The target is a helix-hairpin-helix domain-containing protein from Flavobacterium.

Target sequence: MPEVITQLNSHFKVLGTTTINKIDINNIATKELAKFPYFKYALAKEIVTYRSMNNGIKNIEDLTKIKGFPIDKIKVIALYLKF

Starting minibinder, 70 residues: SIADIIKEYLEYLMQLMMDFAKDMRKARGDPEKMAEVTEQKMHLFEQLYLISLKRLEEEAERRARERRNQ

Backbone model:
Amino acid sequence: MPEVITQLNSHFKVLGTTTINKIDINNIATKELAKFPYFKYALAKEIVTYRSMNNGIKNIEDLTKIKGFPIDKIKVIALYLKF
Amino acid sequence: SIADIIKEYLEYLMQLMMDFAKDMRKARGDPEKMAEVTEQKMHLFEQLYLISLKRLEEEAERRARERRNQ
């Protein structure tokens, strides 16, 4: 069993996913933000506009105020974000 | 609680699987797009696992701390 765990960790290390890497929504560029599967480029632009106009995005509640944000998926999306 | 964290993990996993199936249907017939969708979603599945594991570890640690303080 320890050898199996070691092999799994090596697999994730090869993929570059051995640590938690949340999206820093307040510092990420629009183009990179649009690579997140839940955000199309138009929404990525709305997110960046909102953060610029509102001195950052501070919490999940702020996300609900962004034009076109998918409210039905907000909890799973927020899991991957760092405010 | 531990049970709540596991329940949330399973709910998030279900959401990711449904969204993955949707995105793969949209990419049907385009092998390069299908590969891109797979890579992006596999990353999200892996991150969900790691985040959920950390939440379980933190909850267990918090419960152990509470028992020491009783």

Every structure here, and every verdict on whether a change helps, harms or maintains binding, is computed rather than measured.

What does Q15F+D19F do on the binder's first helix? It is predicted to impair binding severely. In the starting design, Gln15 rests against target Val76, while Asp19 hydrogen-bonds to target Tyr38 and forms a salt bridge with target Lys73. Phenylalanine can make neither polar interaction, which may be why this candidate cannot be placed reliably on the target.

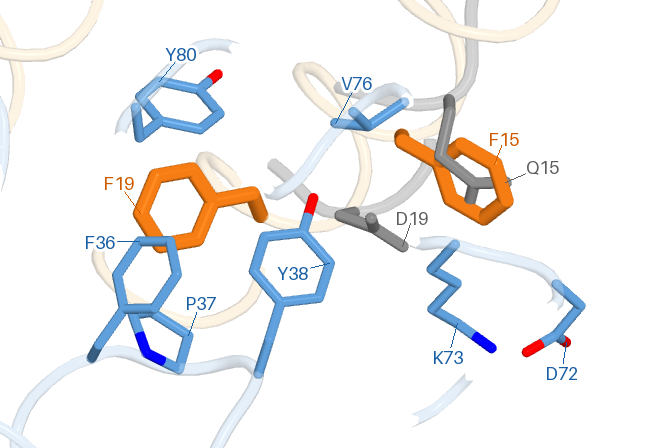
Q15F+D19F near target Tyr38, Lys73 and Val76, with old side chains in gray, new ones in orange and target residues in blue. Only one of the repeated predictions is pictured each time, with dashes for its possible hydrogen bonds; only those that persist from model to model count as bonds in the text.

How does D19W+Q47N, with a substitution on each helix, compare? Predicted binding falls far below that of the start, and no dependable complex emerges. Tryptophan removes the charge of binder Asp19. On the second helix, Gln47 hydrogen-bonds to the backbone of target Thr19 and Asn21, a reach that the shorter asparagine may lack.

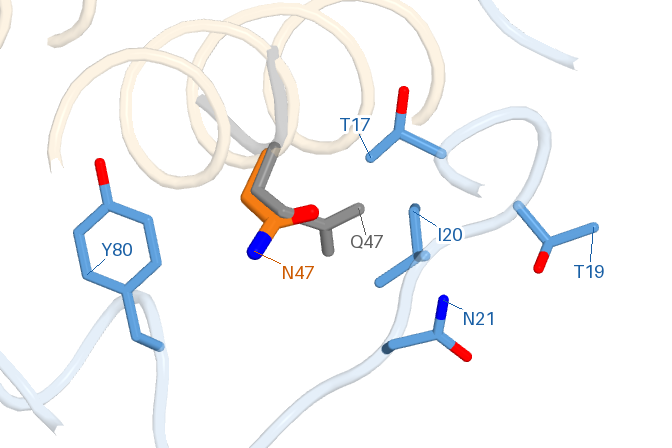
Q47N, overlaid on the earlier pose, beside target Thr19, Ile20, Asn21 and Tyr80.

What about Q40S+L48I, both on the second helix? This pair is expected to weaken binding greatly. Binder Gln40 only grazes target Lys35 and Pro37, and serine still grazes the proline. Ile48 keeps the leucine's contact with target Leu79 and adds target Tyr80. These modest shifts do not explain so large a loss.

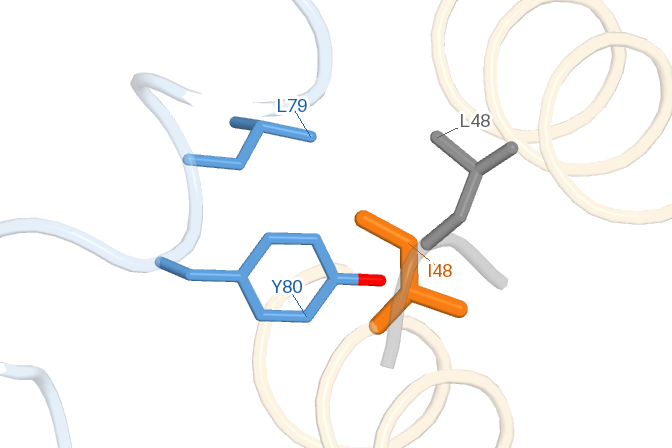
L48I next to target Leu79 and Tyr80.

What follows from L44A+K54R on the same helix? A large predicted loss of binding, with no trustworthy bound arrangement. Binder Leu44 nestles among target Phe36, Pro37, Tyr38 and Tyr80, while Lys54 lies against target Ile20. Alanine would probably leave the aromatic patch underfilled, though its effect is not separated from the arginine's.

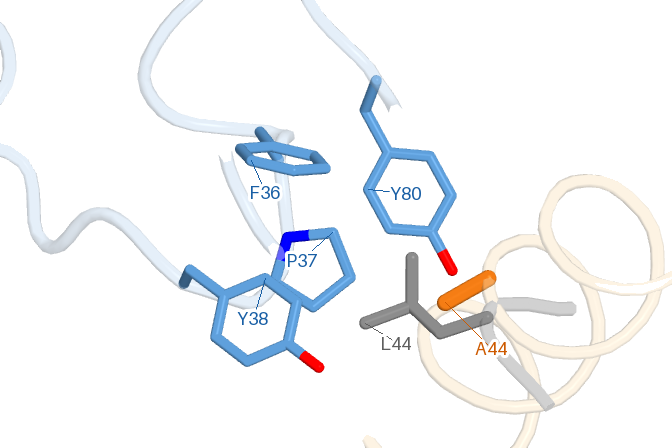
L44A among target Phe36, Pro37, Tyr38 and Tyr80.

How does the second helix take E46P+E57K? Binding is predicted to stay about the same, so the starting design is kept. Binder Glu46 leans on target Phe12 and Thr17, whereas proline has no lasting partner. Position 57 goes from no stable contact to brushing target Ile5 and Asn9. The Glu46 contacts therefore look dispensable, and even proline, which often disrupts helices, seems tolerated.

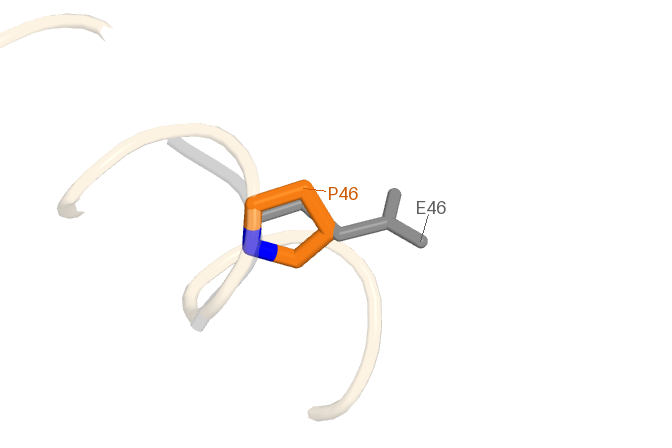
E46P, with the old binder overlaid on the new pose and no target residue near enough to draw.

Where does Q15E+K54R, spanning both helices, lead? It is predicted to impair binding. Binder Gln15 sat against target Val76, but Glu15 here only skims target Asp72, Lys73 and Val76. Arg54 stays on target Ile20 as the lysine did, while binder Asp19 loses its packing against target Tyr38. The first helix may be seated more loosely, but either substitution could be responsible.

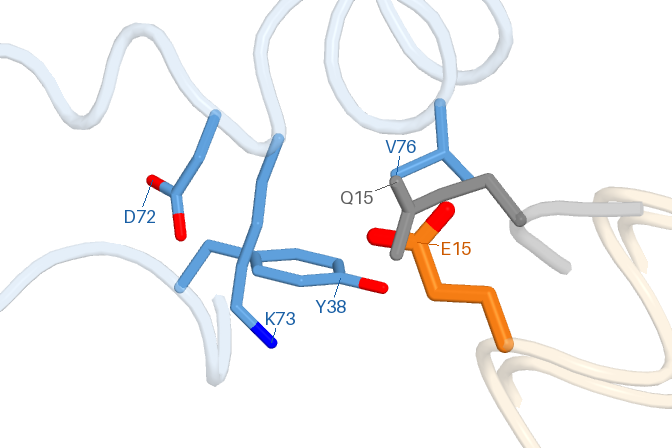
Q15E near target Tyr38, Asp72, Lys73 and Val76.

What happens when second-helix neighbours change in E46Q+Q47V? Modelled binding weakens. Val47 still meets target Tyr80 but gives up target Ile20 and the glutamine's hydrogen bonds to the target backbone. Gln46 comes away from target Phe12 and Thr17, and binder Leu50 and Lys54 lose target Thr19 and Ile20, respectively. Since position 46 shed its contacts harmlessly before, valine is the likelier cause.

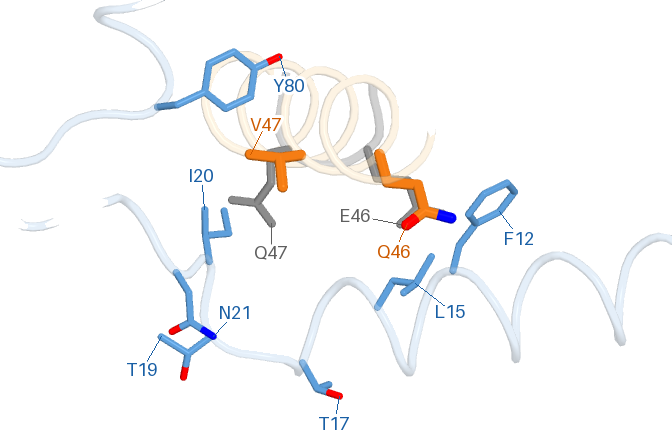
E46Q+Q47V with target Phe12, Thr17, Thr19, Ile20, Asn21 and Tyr80.

How do the aromatic rings of L16F+I51Y fare? They are predicted to impair binding sharply, leaving the binder's placement uncertain. Leu16 on the first helix touches target Tyr38, and Ile51 on the second fits against target Ile20, Lys22 and Leu79. Bulkier side chains may crowd either site.

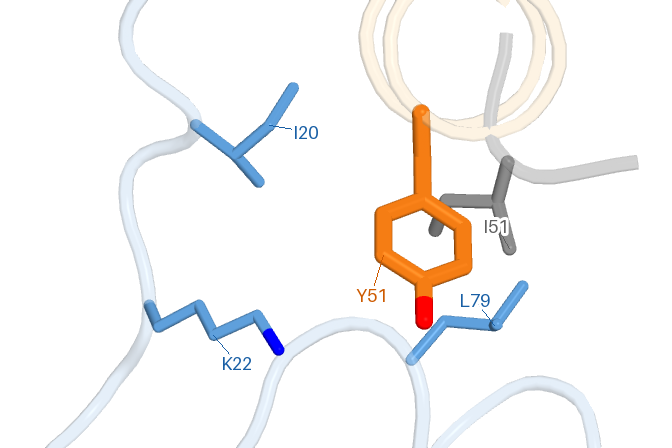
I51Y beside target Ile20, Lys22 and Leu79.

And E46G+L48F, on the second helix? Computed binding is far poorer, with no credible docked structure. Glycine strips away the side chain that met target Phe12 and Thr17, and it may loosen the helix. Given the earlier tolerance of proline there, a stronger suspect is phenylalanine, which may not fit where binder Leu48 meets target Leu79.

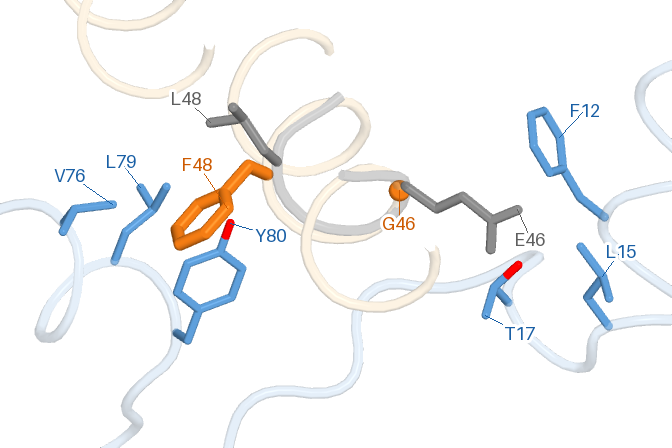
E46G+L48F, overlaid on the earlier pose, near target Phe12, Thr17, Leu79 and Tyr80.

What comes of shortening two second-helix leucines with L48V+L50V? Binding is expected to suffer badly, and the complex cannot be modelled with confidence. Binder Leu48 reaches target Leu79, and Leu50 lies along target Thr18, Thr19 and Ile20. Valine has less reach and favors helices less, and either property could matter. The start remains the best design so far.

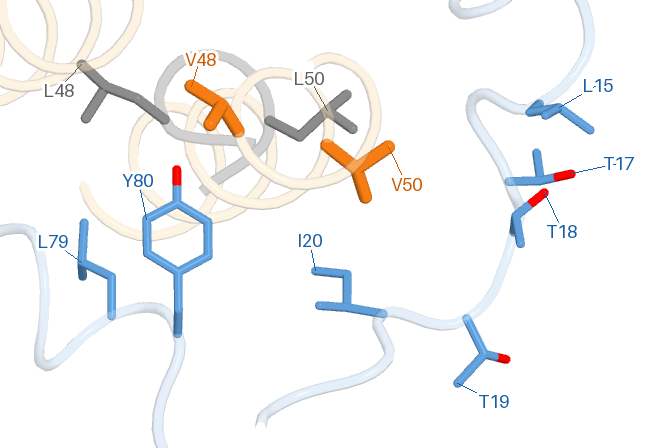
L48V+L50V with target Thr18, Thr19, Ile20, Leu79 and Tyr80.

What does Q15E+S52Y do across the two helices? It is predicted to improve binding and becomes the best design so far. Binder Glu15 keeps the contact with target Val76 and adds a salt bridge to target Lys73. Tyr52 lightly meets target Leu79, where serine had no regular partner. In exchange, binder Leu16 and Asp19 lose packing against target Tyr38, as does Ile51 against target Leu79. The charge pair plausibly helps, but Q15E also appeared in a losing candidate, so it cannot take sole credit.

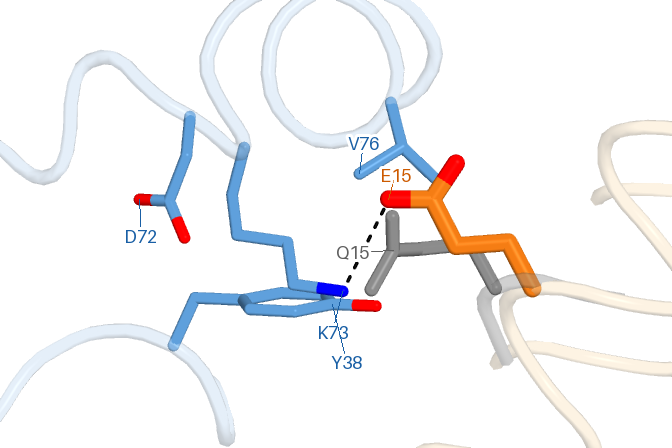
Q15E alongside target Tyr38, Asp72, Lys73 and Val76.

On this new background, what is the effect of Y12Q+L50Y? Predicted binding drops steeply, and no reliable placement is found. Tyr12 on the binder's first helix covers target Val76 and Leu79, a hydrophobic surface that probably suits glutamine less. On the second, tyrosine may be too large to replace Leu50 against target Thr18 and Thr19.

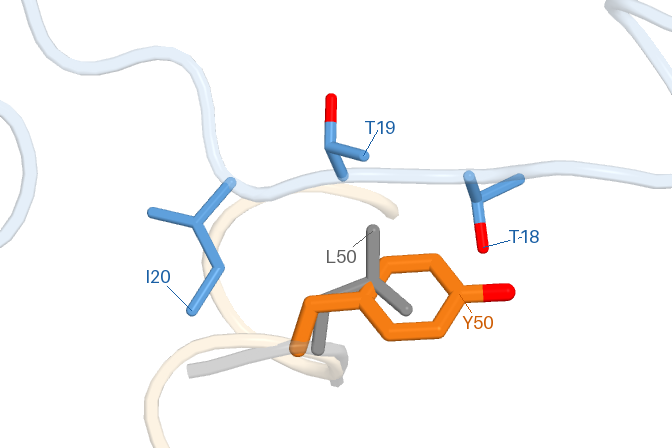
L50Y, overlaid on the earlier pose, beside target Thr18, Thr19 and Ile20.

What if both of these binder tyrosines are replaced, as in Y12H+Y52S? The candidate is predicted to bind far more weakly. His12 retains target Val76 and Leu79 and adds target Lys75, Ser52 gives up a faint touch on target Leu79, and binder Ile51 gains target Lys22. The contacts do not account for the drop.

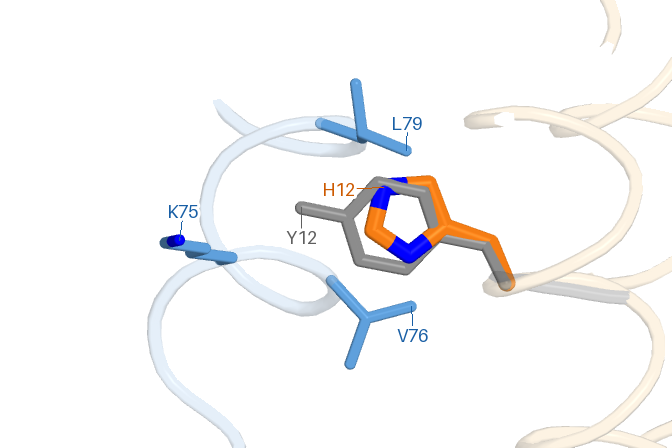
Y12H with target Lys75, Val76 and Leu79, the old binder overlaid on the new pose.

How does D19F+L48Y, placing a ring on each helix, perform? It greatly impairs modelled binding and yields no convincing complex. Binder Asp19 again forfeits its hydrogen bond to target Tyr38 and salt bridge to target Lys73. Leu48 now only skims target Leu79 and Tyr80, but that need not mean there is room for tyrosine.

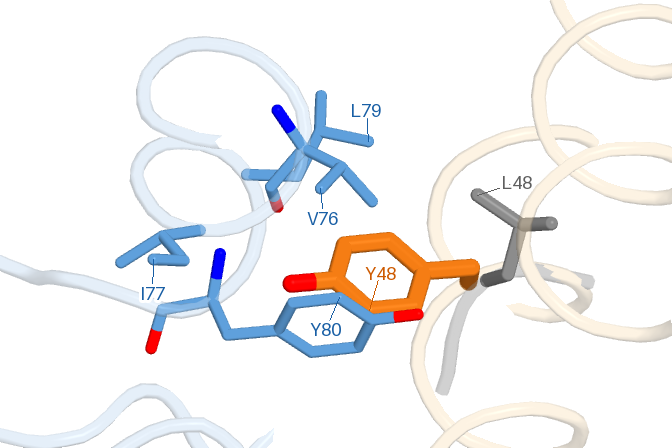
L48Y, overlaid on the earlier pose, near target Val76, Ile77, Leu79 and Tyr80.

What about reversing a first-helix charge as part of E15K+L50Y? A heavy loss of binding is predicted, with the bound geometry unresolved. Binder Glu15 pairs with target Lys73, which a lysine would tend to repel. However, the tyrosine replacing Leu50 beside target Thr18 and Thr19 has already featured in a large loss, so charge may not be the whole story.

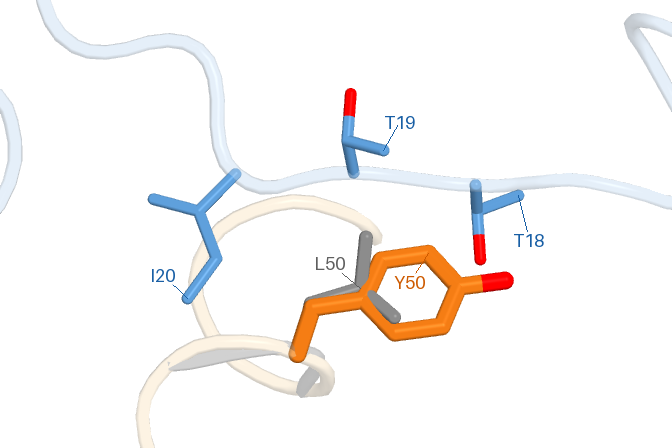
L50Y superimposed on the earlier pose, with target Thr18, Thr19 and Ile20.

Where does L16F+Q47R leave the design? Far behind in predicted binding, and without a dependable position on the target. Binder Leu16 makes only glancing contact with target Tyr38, Val76 and Tyr80. Gln47 tucks against target Ile20 and Tyr80 while bonding to the nearby backbone, a geometry that long, charged arginine is unlikely to copy.

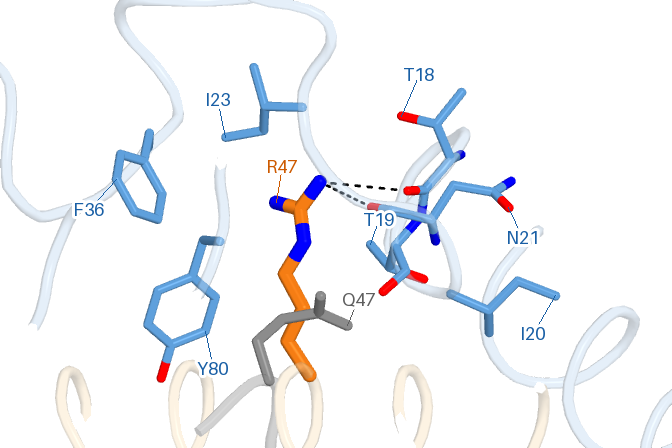
Q47R among target Thr19, Ile20, Asn21 and Tyr80.

How does the first helix respond to E15R+D19G? This is predicted to impair binding strongly, and no trustworthy structure of the pair results. Both of the binder's salt bridges to target Lys73 are removed, along with the Asp19 side chain that hydrogen-bonds to target Tyr38. That fits a preference for negative charge here, although glycine may also destabilize the helix.

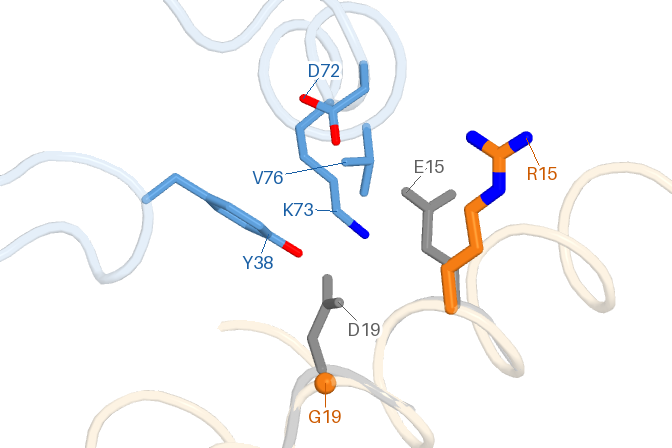
E15R+D19G, overlaid on the earlier pose, near target Tyr38, Asp72, Lys73 and Val76.

What does E39Q+K41W do on the second helix? It is predicted to improve binding greatly, and both substitutions join the best design so far. Binder Lys41 hardly reached target Pro37 and Tyr38, whereas tryptophan settles against both. Binder Asp19 regains its packing with target Tyr38, and Gln40 now rests on target Lys35. Position 39 has no persistent contact before or after. Aromatic rings pair well with proline and tyrosine, so Trp41 is the likelier contributor, though it is not tested alone.

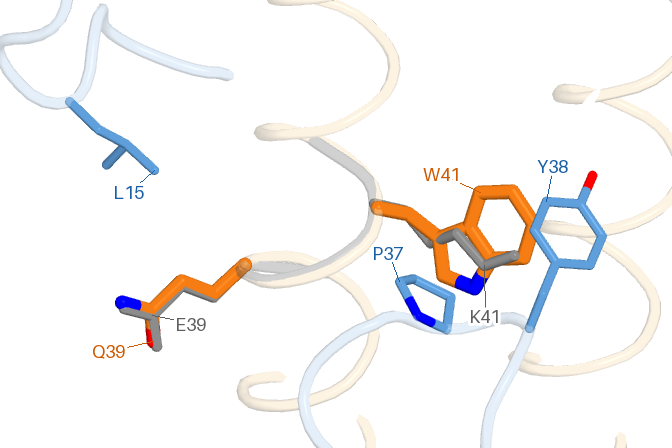
E39Q+K41W with target Leu15, Pro37 and Tyr38, the old binder overlaid on the new pose.

What changes with W41Y+E46K on that helix? Predicted binding holds roughly level, so the tryptophan design stays. Binder Tyr41 keeps target Pro37 but not Tyr38, and Lys46 grazes target Leu15 and Thr17 where glutamate grazed only the latter. Elsewhere, binder Tyr12 gains target Lys75, and Gln40 hydrogen-bonds to the backbone of target Lys35. These gains may offset the smaller ring.

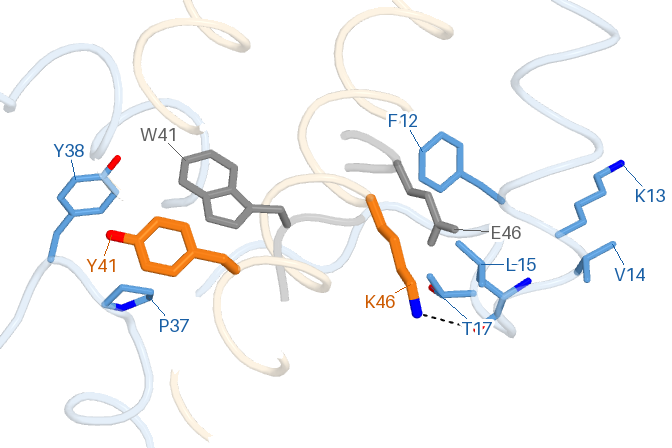
W41Y+E46K near target Leu15, Thr17, Pro37 and Tyr38.

The best design overall carries Q15E+E39Q+K41W+S52Y and is predicted to bind far better than the start, through a confidently modelled interface.

Final sequence: SIADIIKEYLEYLMELMMDFAKDMRKARGDPEKMAEVTQQWMHLFEQLYLIYLKRLEEEAERRARERRNQ

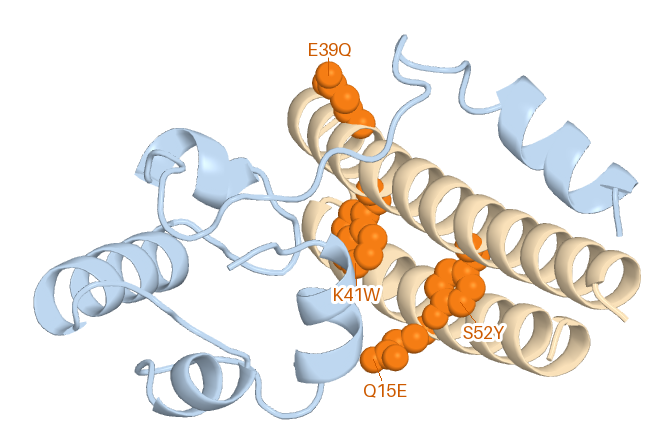
The whole final complex, with the target in pale blue, the binder in pale orange and side chains that differ from the start as orange spheres.

On the binder's first helix, the predictions favor acidic side chains at positions 15 and 19 facing target Lys73, with Asp19 also hydrogen-bonding to target Tyr38. Binder Asp23, never varied, adds a salt bridge to target Lys40 in the final model. Beside these charges, Tyr12 covers target Val76 and Leu79, and Leu16 meets target Tyr38.

On the second helix, they favor tryptophan or tyrosine at 41 against target Pro37, leucine at 44 in the target's aromatic patch, and glutamine at 47 to reach the backbone of target Thr19 and Asn21. The aliphatic side chains of binder Leu48, Leu50 and Ile51 are best retained, as is Tyr52, though its role is unclear. Position 46 looks the most forgiving.

The predictions argue against removing or reversing the first helix's acidic charges, replacing binder Tyr12 or Gln47, shrinking Leu44, and putting rings at 16, 48, 50 or 51. Even isoleucine and valine at 48 accompany large predicted losses. Because every candidate changes two residues, each of these preferences is an inference from pairs of substitutions.